Engineer: The target is an Abi family protein from Pseudomonadota, possibly just one domain of it: MTSTKLPELDASSLSHVVATLTRPRLSKYLRVTRNNAQQALRLYVLNTKVSAAVMTDLHYIEVALRNKFDRELAAKFGHEWFKDAGFLALVDGRSHAILLKAQKDAAKHWPKGKALPSGKVIAELTFGFWLQLTDSKLEHKLWVPCLHKAFAPRKAPKRAIFNQQLEKLRQLRNRVAHHEPIFHLDLLDAHHRIFEVGQLLCPTTARVMDQTSTVQRQVMGLTKYCKRRGL

The starting binder is a nanobody: QVQLQESGGGLVQPGGSLRLSCAASGSDLSLYRNGWYRQAPGKQREQVATIGLLGYAEYADSVKGRFTISRDNAKNTVYLQMNSLKPEDTAVYYCNARFFISGSKVEESWGQGTQVTVSS

Co-folded model of the target and the binder:
């Protein structure tokens, strides 16, 4: 197991780093380490390493989910399903606004006079947008007639179970994206959940994720540090 | 592979308390994610509480504030303190240990279960 190299700084250097990162951002780390700034910085570094590893694995989930759902929506509503009146009638005004913004953002740097590829619009839609398409309100309107086919030829999961898994991944993804502490979470269970969702979406992609993931190594390094320090 | 043995179940009146114990042998329990699960007759097994490698706990909504999971590394034992017990808590309670080899490979061990019955 490759350990993370941890900083050791003198008092002046620690003070500069704490000023730069700010005490509010470091507050949970300072609390856990009983206001020991050196230990708090080390825990912060370990948290950043685990966060990076988690985000790398979540990238595969987001891309796979996006492409699988886009393919099924395109099959039912056309390649520009995000403009389709039939699709738009199924979703609410917040979804309408998200789709309009995605089209505007995709067009921002696209050459004028050229048709905007649907893939550019699709790439602007966040994990949260795709997750909301699995909402209970859309079970009979969208899951049953369309989105469950994303898992074919394998059996689709129950919509409610898949939605619950994605919601947990969104919460984790949001904490990581906002640079929030995650070291106190059940990270190995979260890592297994990422794999389970990946396996549902694409078994081959899940195999790539399993072969390349560093989440477990980073979590074990974090765990050893915390246990050694009584944290 | 770790072996798990539960104890501490029994009959208790509503509002009462029980403490379940899960003694581990064959491996160091602190290397595992540990949990308590329960299964009532005719229902699927459900997660009640888990404790991660760093000792942070998570709980099912139905037991939050009433149940506490803990681990004593020196005794290689996981506990579930159950307070304010309700008839709907009646179930066989199982201790679980998961060792994560990788994201895809999990070794999982279960105890035999201990009956908790909450009735007047």

Where does it sit?

Analyst: On a mostly helical site with an adjoining loop. The target offers acidic Asp186, Asp189 and Asp210 among packing surfaces such as Leu188, His192, Phe195 and Met220, and all three of the binder's CDR loops take part. Numbering runs sequentially along each chain, without an antibody scheme. Every structure and binding outcome here comes from prediction, not measurement.

Engineer: The first trial is Phe100→Leu in CDR3. The ring rests on the target's Leu188, Asp189 and His192, and its backbone hydrogen-bonds to Gln216. What does this do to affinity?

Analyst: It sharply reduces predicted affinity. No reliable bound arrangement emerges, so there are no new contacts to read, but leucine probably cannot stand in for the broad, flat ring. Phe100 stays.

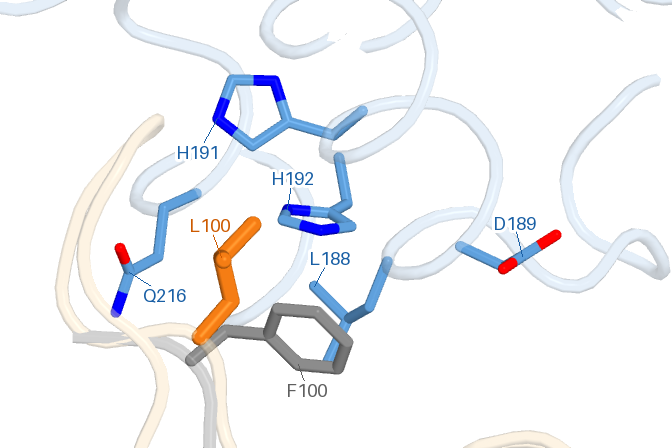
Phe100→Leu, with the old side chain gray, the new one orange, and target Leu188, Asp189, His192 and Gln216 blue. These views use one predicted model apiece and draw its polar contacts as dashes; a bond that most other predictions lack is treated as absent in the text.

Engineer: Binder Ser102 only grazes the target's Asp210 and Gln216. Can I order Ser102→Gln without losing binding?

Analyst: No, binding is predicted to drop steeply, and the binder's placement becomes uncertain. Serine's faint contacts don't explain that, though the loop may need a small residue here. Serine is kept.

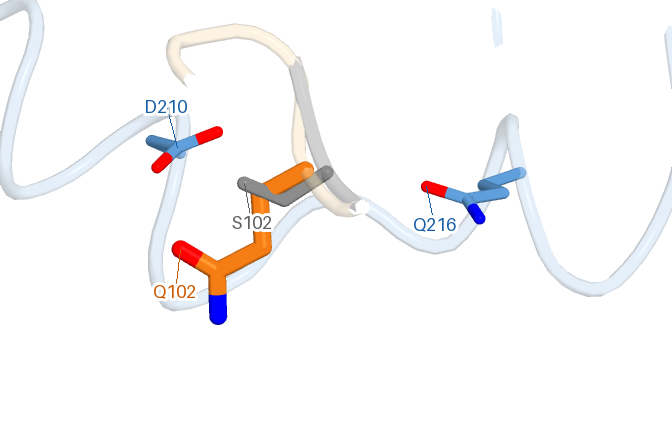
Ser102→Gln beside target Asp210 and Gln216.

Engineer: Binder Arg98 forms a salt bridge with target Asp189. Does Arg98→Tyr strengthen binding?

Analyst: No, modelled binding gets much weaker, with no dependable pose. The likely cause is losing the positive charge that faces the aspartate. The starting sequence remains the working design.

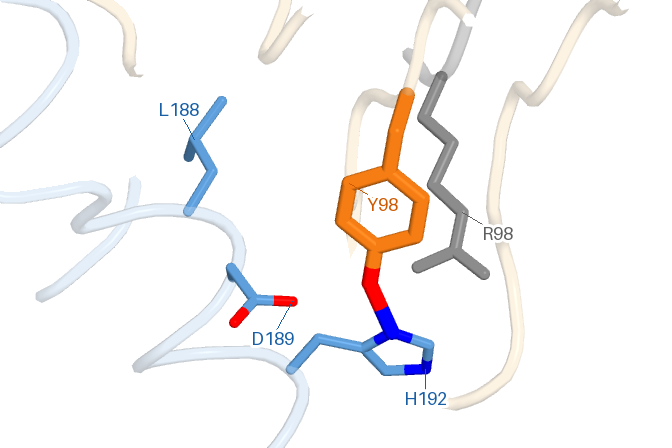
Arg98→Tyr with target Leu188, Asp189 and His192.

Engineer: Next, Tyr56→Phe in CDR2 comes with Arg98→Lys. The tyrosine lies against target His184, and the arginine pairs with Asp189. Should I expect binding to stay intact or change?

Analyst: Expect a change for the better. Phe56 touches target Phe183 as well as His184, and Lys98 preserves the salt bridge, although binder Arg33 and Leu53 lose some packing. Wider aromatic contact with the charge retained may explain it, but neither replacement can be credited alone. Both enter the working design.

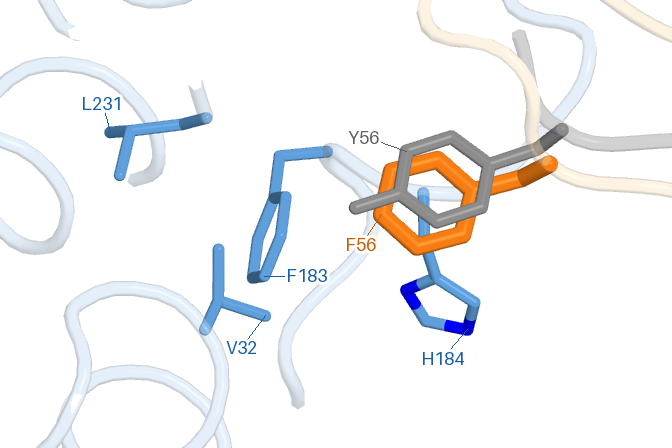
Tyr56→Phe among target Val32, Phe183, His184 and Leu231.

Engineer: Now Leu53→Ile with Phe100→Tyr. Leu53 touches target Thr223, while Phe100 still meets Leu188, Asp189, His192 and Gln216. Does the pair reduce the binder's hold?

Analyst: Yes, the computed hold is reduced. Ile53 adds target Leu188, and Tyr100 keeps the ring's contacts while adding a hydrogen bond to Asp189. Those gains don't account for the decline, and neither replacement is kept.

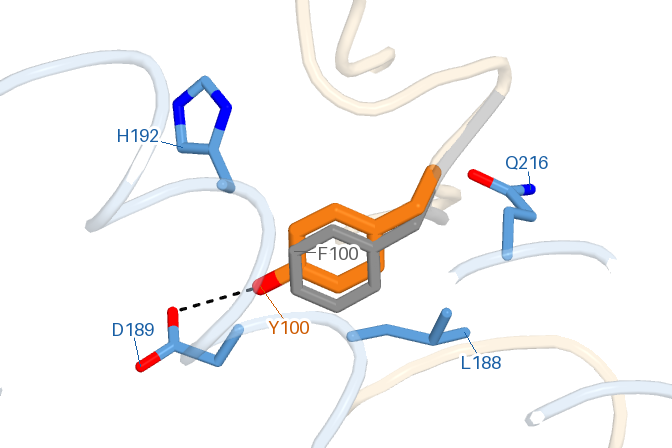
Phe100→Tyr with target Leu188, Asp189, His192 and Gln216.

Engineer: What does Leu53→Ile alone do to affinity, starting from that same contact with target Thr223?

Analyst: It lowers predicted affinity, so it could be enough to explain the previous trial. Ile53 again touches target Leu188 and Thr223, but binder Ser30 loses its backbone hydrogen bond to target Lys227. Branching close to the backbone may shift how the loops sit. Leucine stays.

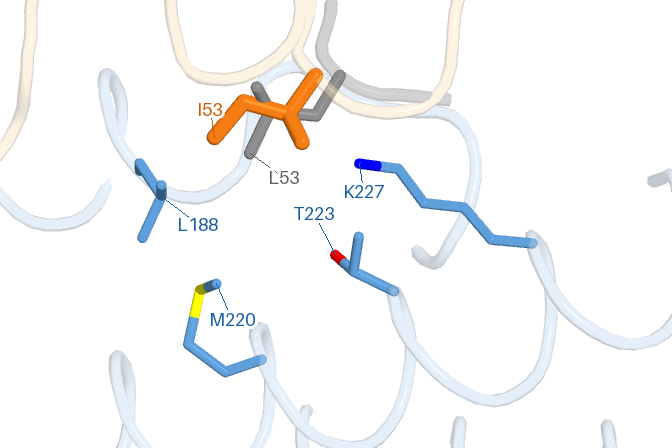
Leu53→Ile near target Leu188, Met220, Thr223 and Lys227.

Engineer: Gly52 in CDR2 has no consistent contact with the target. Can I order Gly52→Thr without worrying about binding?

Analyst: Yes, binding is expected to improve. Thr52 settles against target Asp186, binder Leu53 and Leu54 gain target Leu188 and Leu222 respectively, and the Ser102 backbone bonds to target Gln216. Threonine may both fill a gap and steady a flexible loop. It joins the working design.

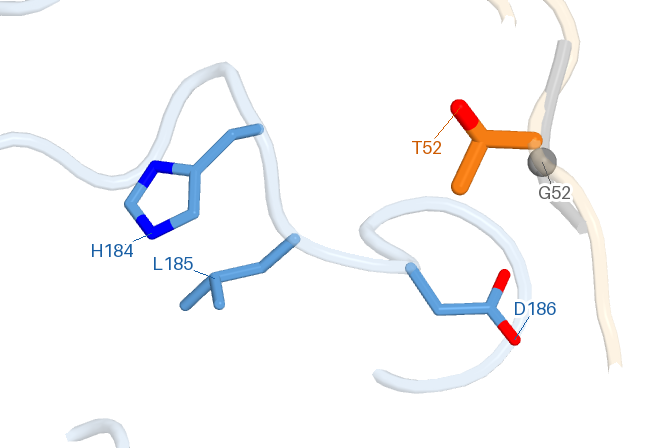
Gly52→Thr beside target His184, Leu185 and Asp186.

Engineer: Leu54, also in CDR2, lies against the target's Leu222, Thr223 and Cys226. Does Leu54→Arg strengthen binding?

Analyst: No, predicted binding gets far weaker. Arginine hydrogen-bonds to the backbone of target Phe183 but gives up Leu222. Binder Leu53 comes away from target Met220 and Thr223, and the Ser30 backbone bond goes too. A long, charged side chain probably disturbs this largely nonpolar patch, and it is dropped.

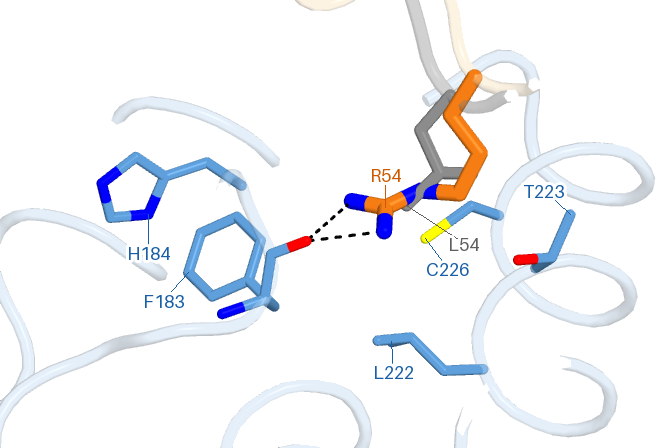
Leu54→Arg with target Phe183, Leu222, Thr223 and Cys226.

Engineer: Gly103 in CDR3 hydrogen-bonds through its backbone to target His192. Should Gly103→Tyr leave binding intact, or change it?

Analyst: Change it, much for the worse in the prediction. Tyrosine keeps that bond and touches target His191, Ile194, Phe195, Met209, Asp210 and Ser213, while binder Ser102 loses its bond to target Gln216. Fitting the ring in may strain a turn that suits glycine, outweighing the added contact. Gly103 remains.

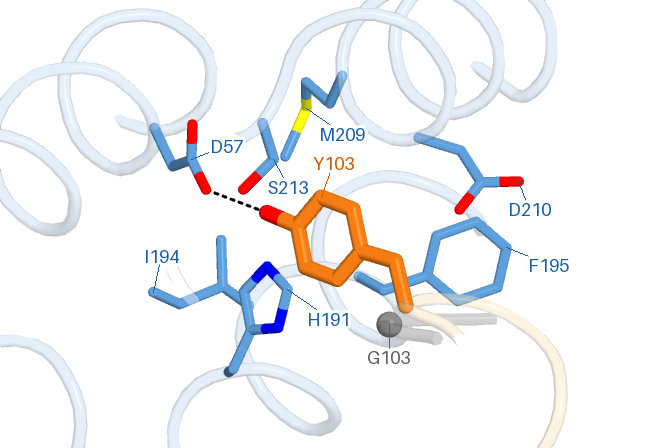
Gly103→Tyr among target His191, Ile194, Phe195, Met209, Asp210 and Ser213.

Engineer: This trial combines Leu53→Ile and Ile101→Pro. Leu53 now touches target Leu188, Met220 and Thr223, and the Ile101 backbone bonds to target Gln216. Do they loosen the hold?

Analyst: Yes, the modelled hold is reduced. Ile53 retains only Thr223, and Pro101 merely brushes Gln216. Binder Ser30 and Ser102 lose their backbone bonds, and Arg33 its salt bridge to target Asp189. Proline restricts the backbone and lacks an amide hydrogen, which may contribute, but Ile53 is already unfavorable alone. Neither carries forward.

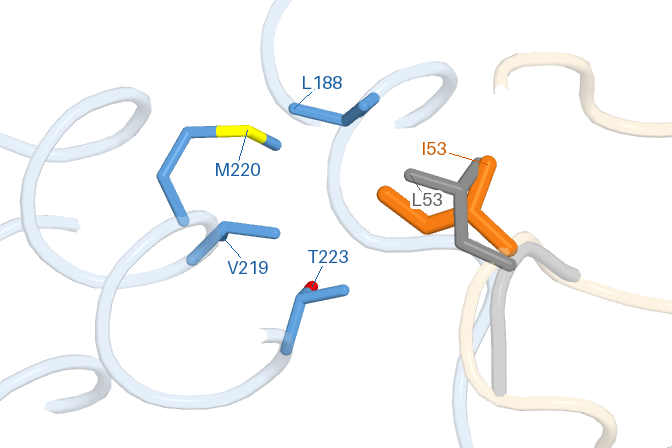
Leu53→Ile with target Leu188, Val219, Met220 and Thr223.

Engineer: Take Phe100→Tyr with Ser104→Arg. Phe100 has its usual partners, and Ser104 touches target Phe195 and hydrogen-bonds to Asp210 through both backbone and side chain. What happens to affinity?

Analyst: Predicted affinity stays about the same. Tyr100 again adds a hydrogen bond to target Asp189, while Arg104 stays on Phe195 and trades the Asp210 hydrogen bonds for a salt bridge. Both may be tolerated, or their effects may cancel. The working design is unchanged.

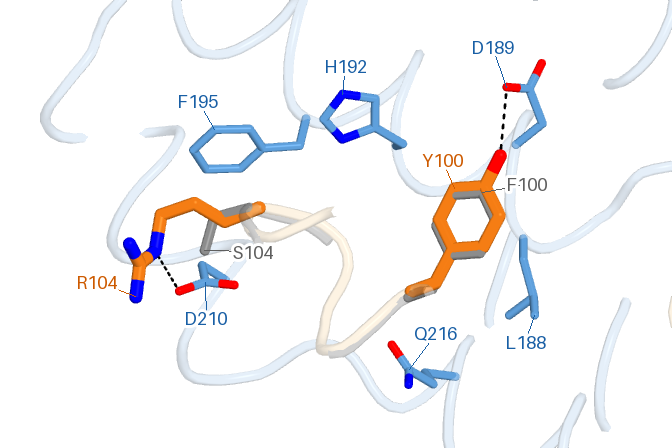
Phe100→Tyr and Ser104→Arg with target Asp189, His192, Phe195 and Asp210.

Engineer: Phe100 still covers target Leu188, Asp189 and His192. Can I order Phe100→Leu on the current working design without losing binding?

Analyst: No, a large drop is predicted. Leucine keeps target Leu188 and the Gln216 bond and picks up His191, but leaves Asp189 and His192. Binder Arg33 also loses its bridge to target Asp189, and Leu53 its contact with Met220. The ring seems to help seat the surrounding interface, and it stays.

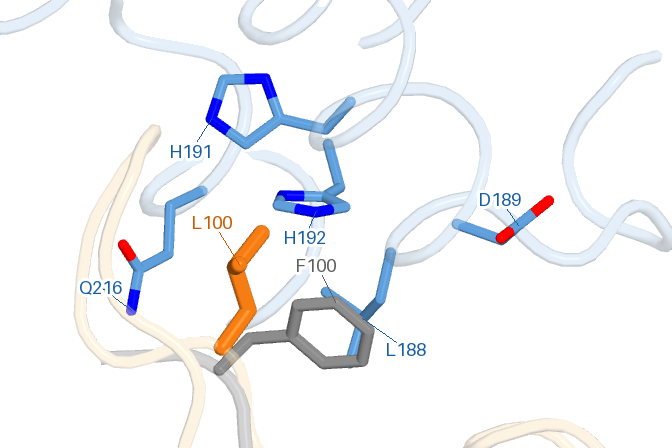
Phe100→Leu beside target Leu188, Asp189, His191 and His192.

Engineer: Does Leu54→Ala strengthen binding? That leucine still contacts target Leu222, Thr223 and Cys226.

Analyst: Yes, it strengthens computed binding. Alanine keeps Thr223 and Cys226, binder Phe56 now reaches Cys226 too, and binder Glu58 hydrogen-bonds to the backbone of target Asp186. Binder Thr52, Leu53 and Ser102 give up some contact, but the smaller side chain plausibly lets CDR2 settle more comfortably. Ala54 enters the working design.

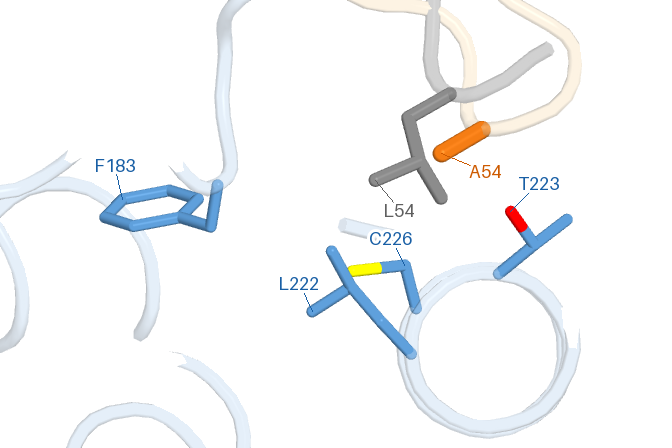
Leu54→Ala near target Phe183, Leu222, Thr223 and Cys226.

Engineer: Next are Phe56→Ile and Phe100→Trp. Phe56 nestles among target Val32, Phe183, His184 and Cys226, and Phe100 meets Leu188, Asp189, His192 and Gln216. Should I expect binding to change?

Analyst: Expect a large change for the worse, with no trustworthy bound structure. Isoleucine may cover too little surface, or tryptophan may be too bulky, but this trial cannot separate them. Both phenylalanines stay.

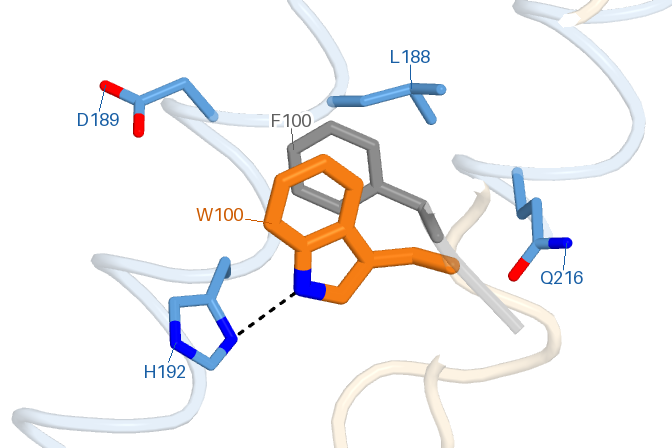
Phe100→Trp with target Leu188, Asp189, His192 and Gln216.

Engineer: Binder Leu53 now rests on target Leu188 and Met220. Does Leu53→Phe reduce the hold?

Analyst: Yes, the predicted hold is greatly reduced. The ring keeps both partners and adds target Thr223, but binder Glu58 loses its bond to target Asp186. Given the isoleucine result, this position appears to need leucine's shape as well as its hydrophobicity. Leucine is retained.

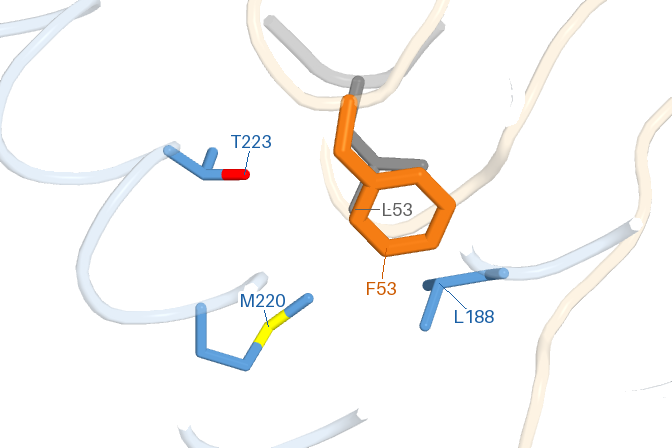
Leu53→Phe against target Leu188, Met220 and Thr223.

Engineer: What do Thr50→Lys and Phe100→Leu together do to affinity? Thr50 in CDR2 hardly reaches target Asp186, and Phe100's contacts are as before.

Analyst: They reduce modelled affinity severely. Lys50 forms a salt bridge with Asp186, but Leu100 again leaves target Asp189 and His192, and binder Arg33 loses its Asp189 bridge. Leu100 is the likelier cause, given its results alone, so lysine's own effect is unknown. Neither is adopted.

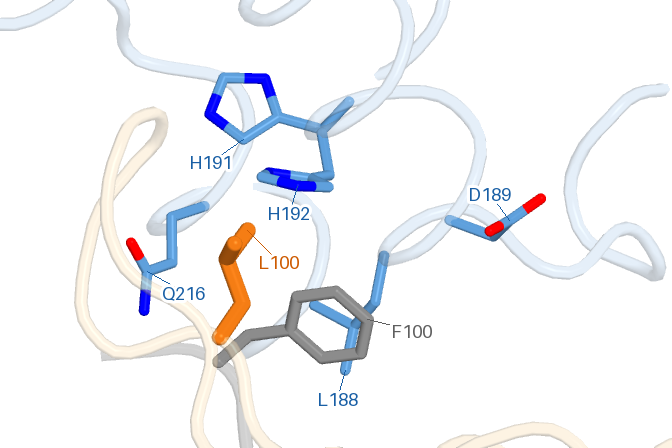
Phe100→Leu among target Leu188, Asp189, His191, His192 and Gln216.

Engineer: Arg33 in CDR1 forms salt bridges with target Asp186 and Asp189. Can I order Arg33→Tyr without risking binding?

Analyst: No, binding is predicted to fall heavily. Tyrosine touches Asp186 but makes neither bridge, while binder Leu53 loses target Leu188 and Glu58 loses its hydrogen bond. As at position 98, a neutral ring apparently cannot replace a positive charge facing these acids. Arg33 stays.

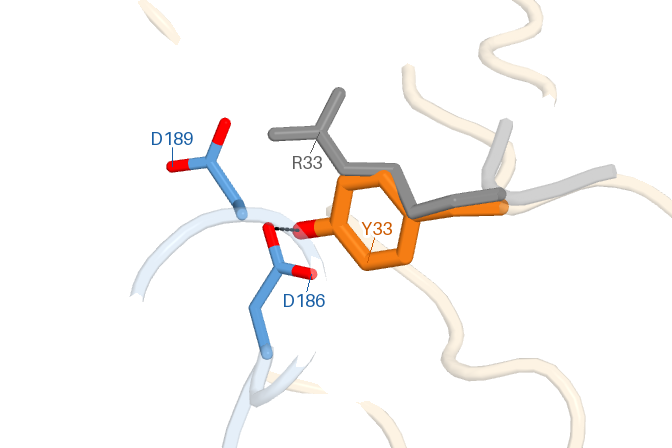
Arg33→Tyr facing target Asp186 and Asp189.

Engineer: Which design comes out best overall?

Analyst: The one carrying Gly52→Thr, Leu54→Ala, Tyr56→Phe and Arg98→Lys. It is predicted to bind far better than the start, with a confidently modelled interface. Its sequence is: QVQLQESGGGLVQPGGSLRLSCAASGSDLSLYRNGWYRQAPGKQREQVATITLAGFAEYADSVKGRFTISRDNAKNTVYLQMNSLKPEDTAVYYCNAKFFISGSKVEESWGQGTQVTVSS

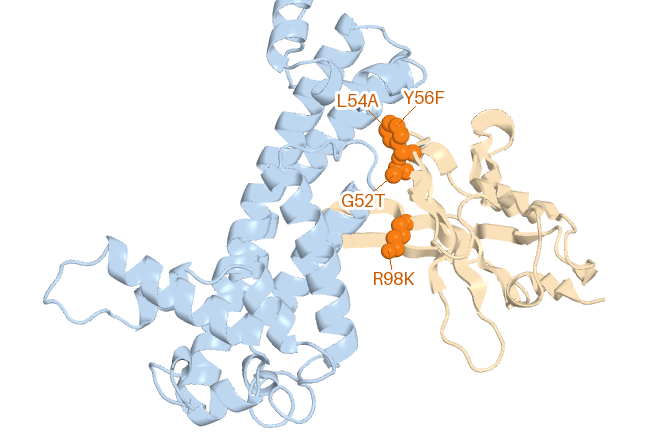
The final complex, with the target pale blue, the binder pale orange, and side chains that differ from the start as orange spheres.

Engineer: So what does this target want from a binder?

Analyst: The predictions favor positive charge facing target Asp186 and Asp189, supplied by binder Arg33 and a lysine or arginine at 98. Beside them, they favor phenylalanine at 100, spread over target Leu188, Asp189 and His192. Tyrosine may be tolerated there, while leucine consistently fares badly. The rest of CDR3 does best with small residues at 102 and 103, backbone hydrogen bonds to target His192 and Gln216, and a polar partner for target Asp210 at 104.

In CDR2, they favor threonine at 52, leucine at 53 against target Leu188 and Met220, and a small alanine at 54 against Thr223 and Cys226. Phenylalanine at 56 appears to suit target Phe183 and His184, though no trial isolates it.

They argue against swapping either positive charge for tyrosine, putting isoleucine or phenylalanine at 53 or arginine at 54, and adding bulk at 102 or 103. Ile56, Trp100 and Pro101 in the binder are suspect, but appear only in paired replacements. Extra contact alone is a poor guide here, since several side chains that touch more of the target disturb their neighbors' bonds and lower predicted binding.